# A nanobody against a DUF2969 domain-containing protein

The site on this DUF2969 domain-containing protein posed a mixed chemical problem. A strand offered backbone groups for hydrogen bonding, while the neighbouring helix exposed hydrophobic side chains among acidic and polar ones. A binder had to cover the greasy surface without leaving the polar groups buried and unpaired.

The target sequence: MSKKDKKIEIQILDAQVTVNGTKVDGYQLVIGKKIVGQIAELDSKFAVIKGEQVSGFYKNLDQAMGNIIEEYNLNR

The starting binder, a nanobody of 121 residues: QVQLQESGGGLVQPGGSLRLSCAASGFTFGIWYLSWVRQAPGEGREWVSTINWSDDSTYYADSVEGRFTIARDNVKNTLYLLMDSLKSDDTAVYYCARVVEVGPGTYLLYWGQGTQVTVSS

Folding the sequences together gives this model.
């Protein structure tokens, strides 16, 4: 039996995200109790944040979330 | 309960073509992203292509752009990867992944078991 129980629940929550030492409004993506990605609202764009630094800019939240989820899927 | 099943892989000569399918079964409320990733023996996973369900935007890795086409069939709830001009470097197990929204701020990431593509003379 190889039942495809390979699914992961991901939650997106409003959060304060630190970018270069400054807190800004944004979101965090959570699996279980672990934050797996952060997104900051900057300059009317959505920035994926890694280690307090911008990793990439996206024009809407869906694209920023998509980037984080695809990275998670590749490295899981 | 949602399940994903990849199919359509096989052995093909360089320059050949294949169509991969990823059938989904079960009940879903919203579909956001559908993706293909691949993994060659001894390598990490490599992203291949993504289609955004809401606006049909498509994205491809540089290594496959111009040769591969991602497509979907809403009636059959099936994702396709049309692969043309196949090269030996395309040899890998191909996986489909799907992200669905199941409630406010809540998403599920699903993936299948993969289908083997072998390109060899």
């Amino acid at each position: 039996m190889s039942k495809k129980d390979k699914k992961i629940e991901i939650q997106i929550l409003d959060a304060q995200v630190t970018v270069n030492g400054t807190k800004v409004d944004g979101y965090q993506l959570v699996i279980g109790k672990k934050i797996v990605g952060q997104i900051a609202e900057l300059d009317s764009k959505f920035a994926v944040i890694k280690g307090e630094q911008v990793s990439g800019f996206y024009k809407n939240l869906d694209q920023a979330m998509g980037n984080i989820i695809e990275e998670y899927n590749l490295n899981r | 309960q949602v399940q994903l099943q990849e199919s359509g892989g096989g052995l093909v000569q360089p320059g050949g073509s294949l169509r991969l399918s990823c059938a989904a079964s079960g009940f879903t409320f919203g579909i956001w992203y559908l993706s293909w990733v691949r993994q060659a023996p001894g390598e990490g996973r490599e992203w291949v292509s993504t289609i955004n369900w809401s606006d049909d935007s498509t994205y491809y890795a540089d290594s496959v752009e111009g040769r591969f086409t991602i497509a979907r069939d809403n009636v059959k709830n099936t994702l396709y990867l049309l692969m043309d001009s196949l090269k030996s470097d395309d040899t890998a197990v191909y996986y489909c992944a799907r992200v669905v929204e199941v409630g406010p701020g809540t998403y599920l990431l699903y993936w299948g078991q993969g289908t083997q593509v072998t390109v060899s003379s």

All structures and outcomes were computed rather than measured, each effect coming from a comparison of predicted interfaces. Numbering runs sequentially along each chain, not by an antibody scheme.

In the starting model, the binder's CDR3 loop ran alongside the strand, with Gly105, Tyr107 and Leu109 pairing backbone to backbone with target Ile12, Ile10 and Ile8. Against the helix, binder Trp32 covered target Asp62 and Met65, while binder Ser35 and Thr50 hydrogen-bonded to target Glu70. The binder's framework residues Val37, Arg45 and Trp47 gathered around target Leu74. Each design was built from, and compared with, the best so far, called the incumbent.

## 1. G105A and L109D

The replacements G105A and L109D made the binder's predicted hold on the target much looser. Both original residues had paired with the strand, and Leu109 had also rested against target Ile69 and Asn73. The variant could not be placed reliably. Burying a carboxylate beside an isoleucine is plausibly costly, but the alanine may have contributed too.

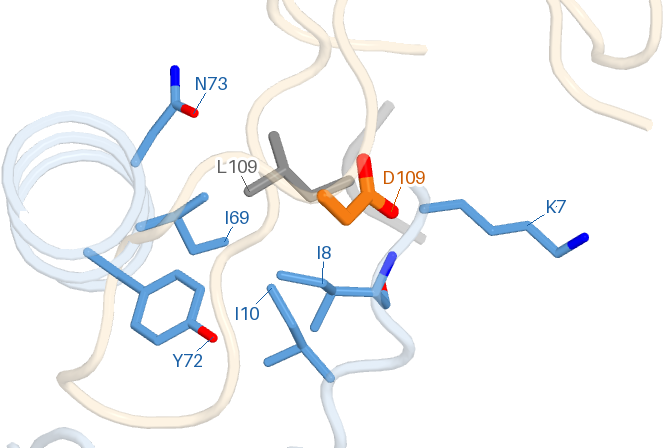
L109D laid onto the earlier pose near target Ile8, Ile69 and Asn73, with the old side chain gray, the new one orange and target residues blue. In every panel, a dashed line is a polar contact in that particular model; the text follows the consensus of the predictions, so the two can differ.

## 2. Y107M

With Y107M, the modelled association seemed to deteriorate. The tyrosine had lain against target Met65 while its backbone bonded to target Ile10; with methionine, the binding geometry was uncertain. A flat, rigid ring may suit that surface better than a flexible chain.

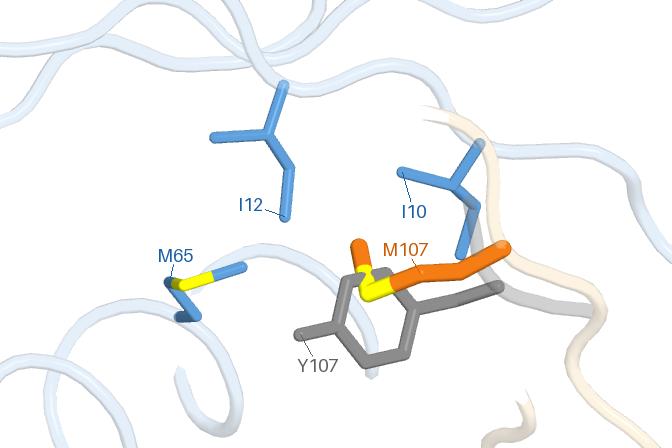
Y107M beside target Ile10, Ile12 and Met65.

## 3. Y33N and L108R

For Y33N with L108R, predicted binding deteriorated sharply relative to the incumbent. Binder Tyr33 had covered target Gly66 and hydrogen-bonded to the backbone of target Asp62, and binder Leu108 had leaned on target Glu9. Arginine might in principle pair with that glutamate, but no dependable complex emerged to show it, and neither replacement could be blamed alone.

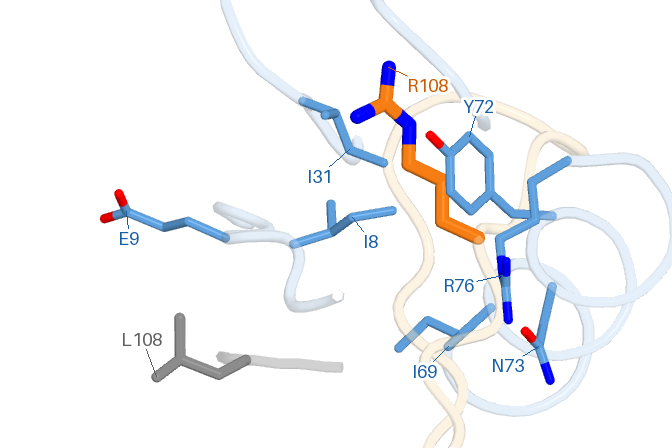
L108R superimposed on the earlier pose, with target residues including Ile8, Glu9 and Tyr72.

## 4. L108M and L109Y

The L108M, L109Y variant was predicted to bind worse and was dropped. Binder Leu108 had touched target Glu9, and binder Leu109 had reached target Ile69 and Asn73. Tyrosine may have been too bulky between strand and helix, although the unresolved pose and the accompanying methionine left that a guess.

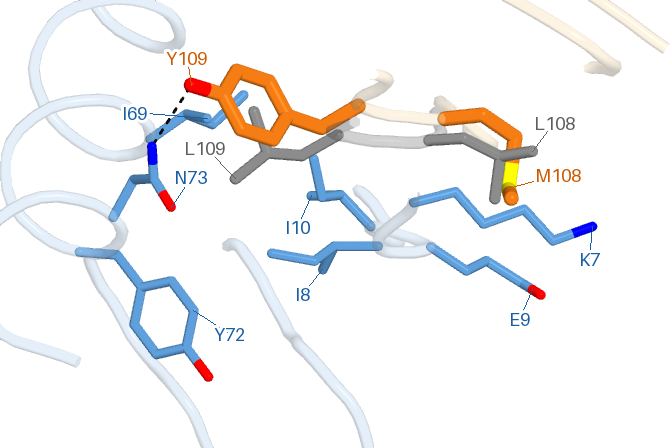
L109Y and L108M among target Ile8, Glu9, Ile69 and Asn73.

## 5. Y33M

Following Y33M, the binder was expected to bind more strongly. Methionine gave up the tyrosine's hydrogen bond to the backbone of target Asp62, but stayed over target Gly66 and added packing against Ile69 and Glu70 on the same helix. A glycine leaves a shallow hollow in a helix surface, and a long, pliable side chain probably followed that contour better. This design became the incumbent.

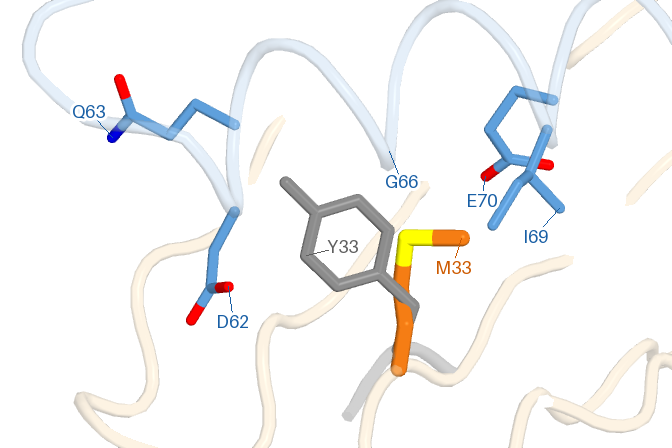
Y33M against target Asp62, Gly66, Ile69 and Glu70.

## 6. S35R and T106Y

Placing S35R and T106Y on the binder sent computed binding far below the incumbent's. The serine had hydrogen-bonded to target Glu70, and the thorough contact at Thr106 had been with target Glu9. No trustworthy arrangement was found for the variant. Both replacements added considerable bulk, so crowding may have outweighed any attraction between arginine and glutamate.

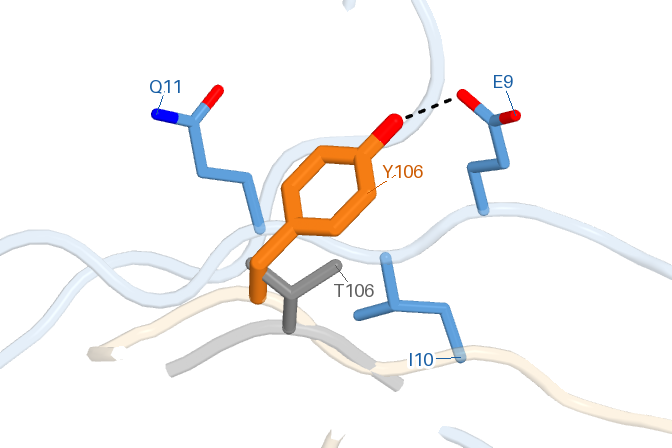
T106Y beside target Glu9, Ile10 and Gln11.

## 7. N52F and Y107F

Together, N52F and Y107F tightened the predicted hold. Binder Asn52 had only grazed target Gln63, whereas phenylalanine packed against both Asp62 and Gln63 of the helix. Binder Phe107 kept the backbone bond to target Ile10 and the contact with target Met65, suggesting that the ring mattered more than the hydroxyl. The added packing at position 52 was a plausible source of the gain, though neither replacement was tested alone. Both passed into the new incumbent, alongside Y33M.

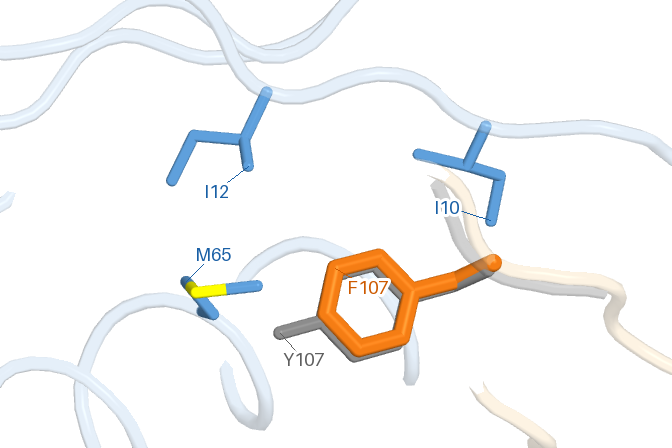
Y107F with target Ile10, Ile12 and Met65.

## 8. W53Y

With W53Y, the association appeared to weaken in the model. Neither tryptophan nor tyrosine at this CDR2 position touched the target consistently, so the contacts did not explain the loss.

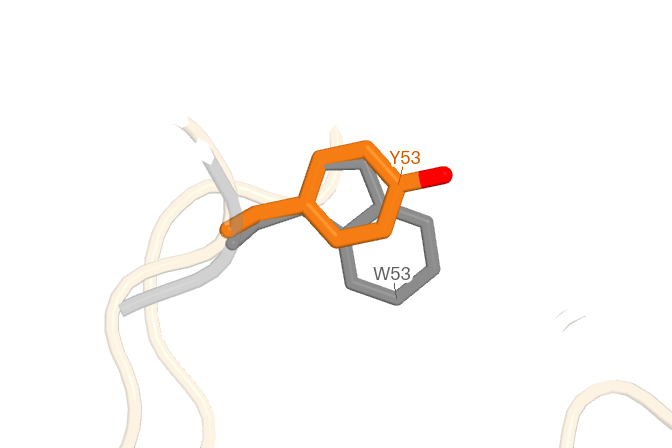
W53Y, with no target residue close enough to be drawn.

## 9. Y110W

For Y110W, computed binding deteriorated greatly against the incumbent. Both rings lay against target Lys7, leaving no obvious cause in the contacts. The larger indole may have been harder to accommodate next to the paired stretch of CDR3.

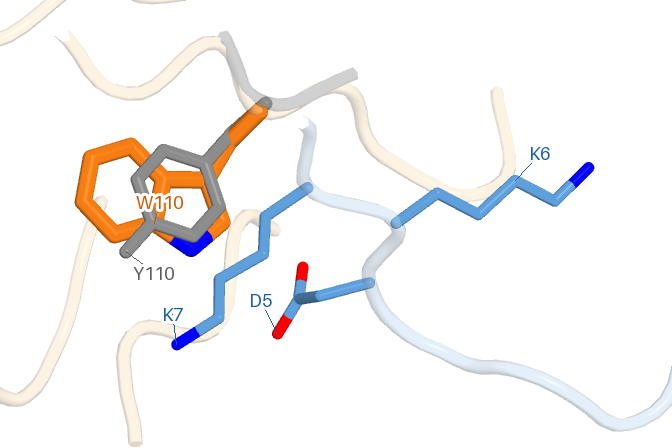
Y110W near target Asp5, Lys6 and Lys7.

## 10. G105N and L108P

The G105N, L108P variant was discarded, with far worse predicted binding. The glycine had paired with target Ile12 and the leucine had contacted target Glu9, but the new complex was too uncertain to read. Proline lacks an amide hydrogen and restricts the backbone, so it could have distorted the strand pairing; the asparagine's share remained unknown.

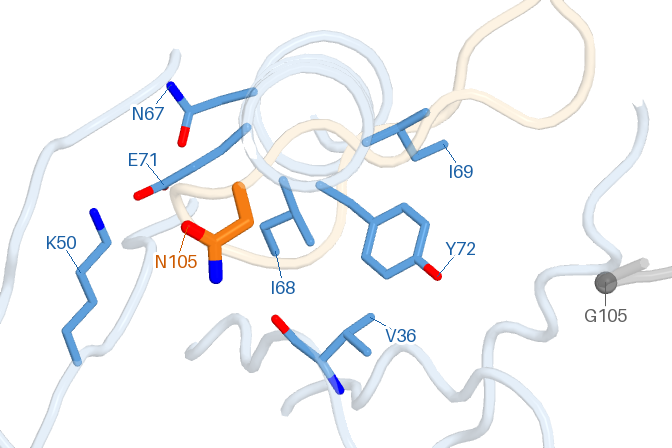
G105N overlaid on the earlier pose, with target residues including Val36, Lys50 and Ile68.

## 11. L109W and Y110P

Following L109W and Y110P, the binder was predicted to bind much more weakly. The leucine had bonded to the backbone of target Ile8 and packed against the helix, while the tyrosine had covered target Lys7. The variant had no well-defined placement. An oversized indole, a constraining proline or both could have unsettled this end of CDR3.

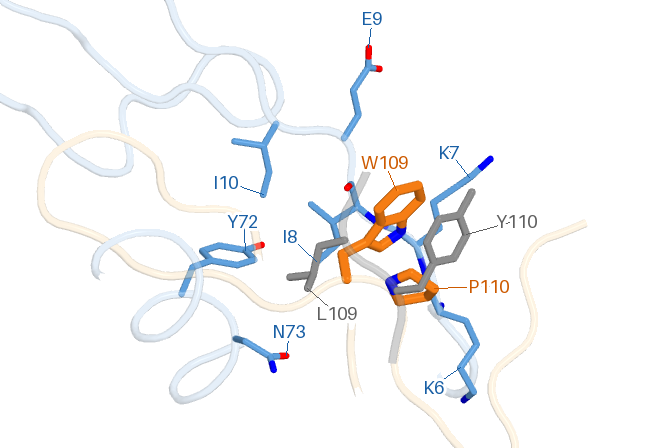
L109W and Y110P laid onto the earlier pose, near target Lys7, Ile8, Tyr72 and Asn73.

## 12. S35T and Y59R

Introducing S35T and Y59R brought predicted binding down from the incumbent's level. Like the tyrosine before it, binder Arg59 hydrogen-bonded to target Gln63, and it added a bond to that residue's backbone and a salt bridge to target Glu70. Binder Thr35, however, lost the serine's bond to the same glutamate. Elsewhere contacts came and went: binder Ser57 reached target Gln63, for instance, while binder Met33 left target Glu70. The new salt bridge apparently did not repay what the pair disturbed.

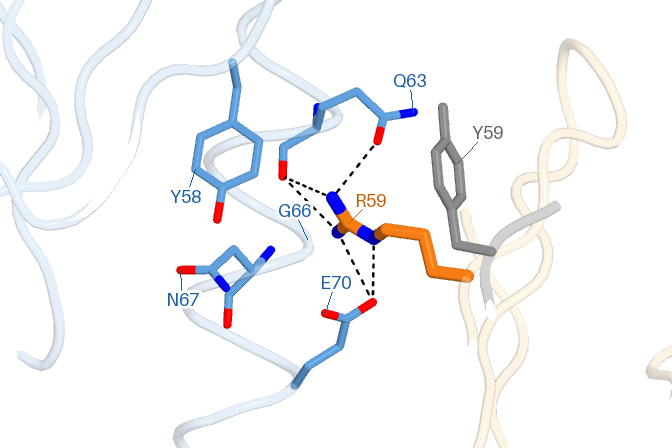
Y59R with target Gln63, Gly66, Asn67 and Glu70.

## 13. L109S

The single replacement L109S left the modelled hold far looser. Serine kept the backbone bond to target Ile8 but lost the leucine's packing against target Ile69 and Asn73. Binder Thr50 also let go of target Glu70, and binder Trp111 of target Lys6 and Lys7. Backbone pairing thus seemed insufficient here; the leucine probably tied the loop to the helix as well.

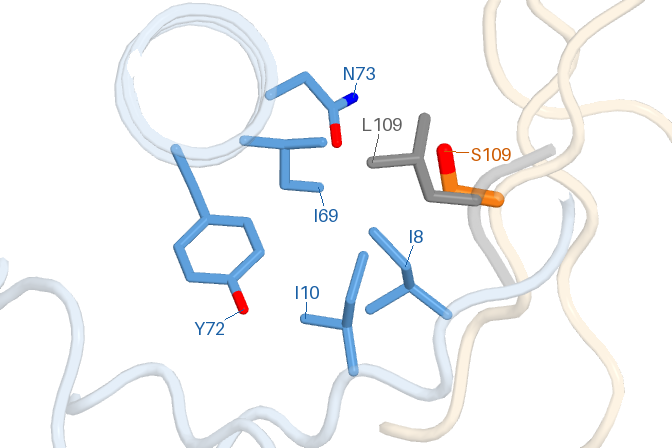
L109S among target Ile8, Ile10, Ile69, Tyr72 and Asn73.

## 14. M33T

With M33T, the computed association seemed to deteriorate severely. In the incumbent, methionine had stretched across target Gly66 and Glu70, whereas the threonine variant found no convincing position on the target. A short, branched, polar side chain presumably could not cover the same ground.

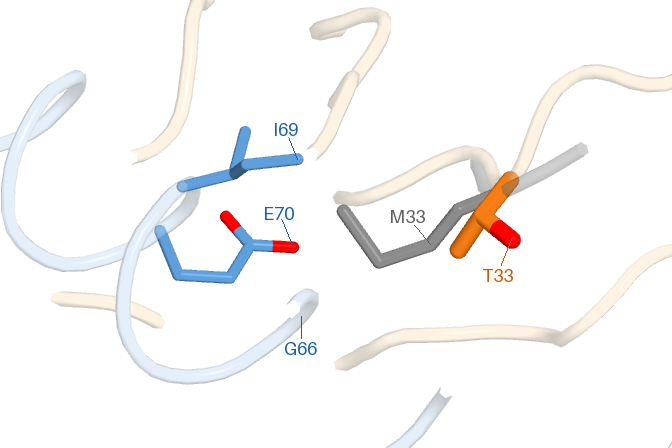
M33T set onto the earlier pose beside target Gly66, Ile69 and Glu70.

## 15. A97Y and Y110E

For A97Y with Y110E, predicted binding fell far short of the incumbent's. Binder Tyr97 packed against and hydrogen-bonded to target Asn73, which alanine had scarcely reached. Binder Glu110, despite its complementary charge, lost the ring's packing on target Lys7 and merely brushed target Lys6. Binder Trp111 gained contacts, but binder Val37 and Arg45 came away from target Leu74. Either the added bulk or the missing ring might have shifted the interface.

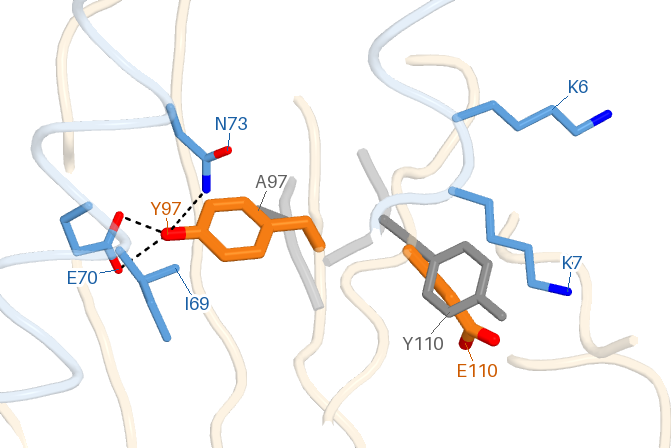
A97Y and Y110E with target Lys6, Lys7 and Asn73.

## 16. F29G and W53Y

The F29G, W53Y variant was predicted to bind better and was kept. Neither position made lasting contact with the target, before or after. Binder Phe52 gained packing on target Gly66, while binder Val99 left target Ile69 and binder Trp111 lost a backbone bond to target Lys6. Because W53Y alone had fared worse on the same incumbent, F29G appeared responsible for the gain, at least in the presence of Tyr53. The contacts gave no clear reason, though glycine may have let the neighbouring loops settle differently.

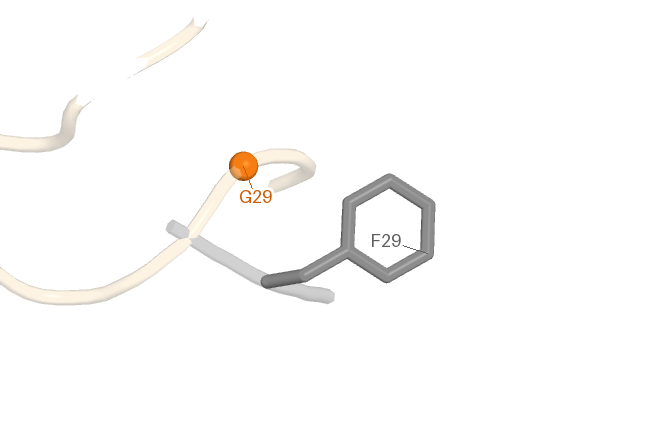
F29G, with no target residue near enough to appear.

## What the predictions favored

Design 16 was the best overall and was predicted to bind far better than the start, with a confidently modelled interface. It carried F29G, Y33M, N52F, W53Y and Y107F.

Its sequence: QVQLQESGGGLVQPGGSLRLSCAASGFTGGIWMLSWVRQAPGEGREWVSTIFYSDDSTYYADSVEGRFTIARDNVKNTLYLLMDSLKSDDTAVYYCARVVEVGPGTFLLYWGQGTQVTVSS

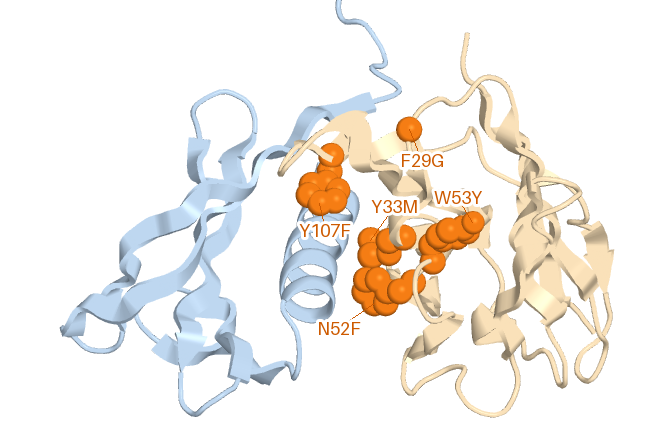
The whole final complex, with the target pale blue, the binder pale orange and the side chains that differ from the start as orange spheres.

Along the strand, the predictions favored an extended CDR3 whose Gly105, Phe107 and Leu109 paired with the backbone of target Ile12, Ile10 and Ile8. The preferred binder side chains were an aromatic ring at 107 against target Met65, leucine at 109 against target Ile69 and Asn73, and tyrosine at 110 against target Lys7, with binder Trp111 packed alongside.

Along the helix, they favored a long, flexible hydrophobic residue at binder position 33 over target Gly66, probably a ring at binder position 52, and the small hydroxyl donors Ser35 and Thr50 facing target Glu70. Binder Trp32 and Tyr59 and the framework cluster around target Leu74 completed that face. Away from the contacts, binder Tyr53 was favored only together with Gly29.

The clearest things to avoid in the binder were short polar residues at 33 or 109, methionine at 107 and tryptophan at 110. Prolines in or beside the paired strand, and extra bulk at 35, 97, 106 or 109, also looked unfavorable, although that evidence came only from double replacements.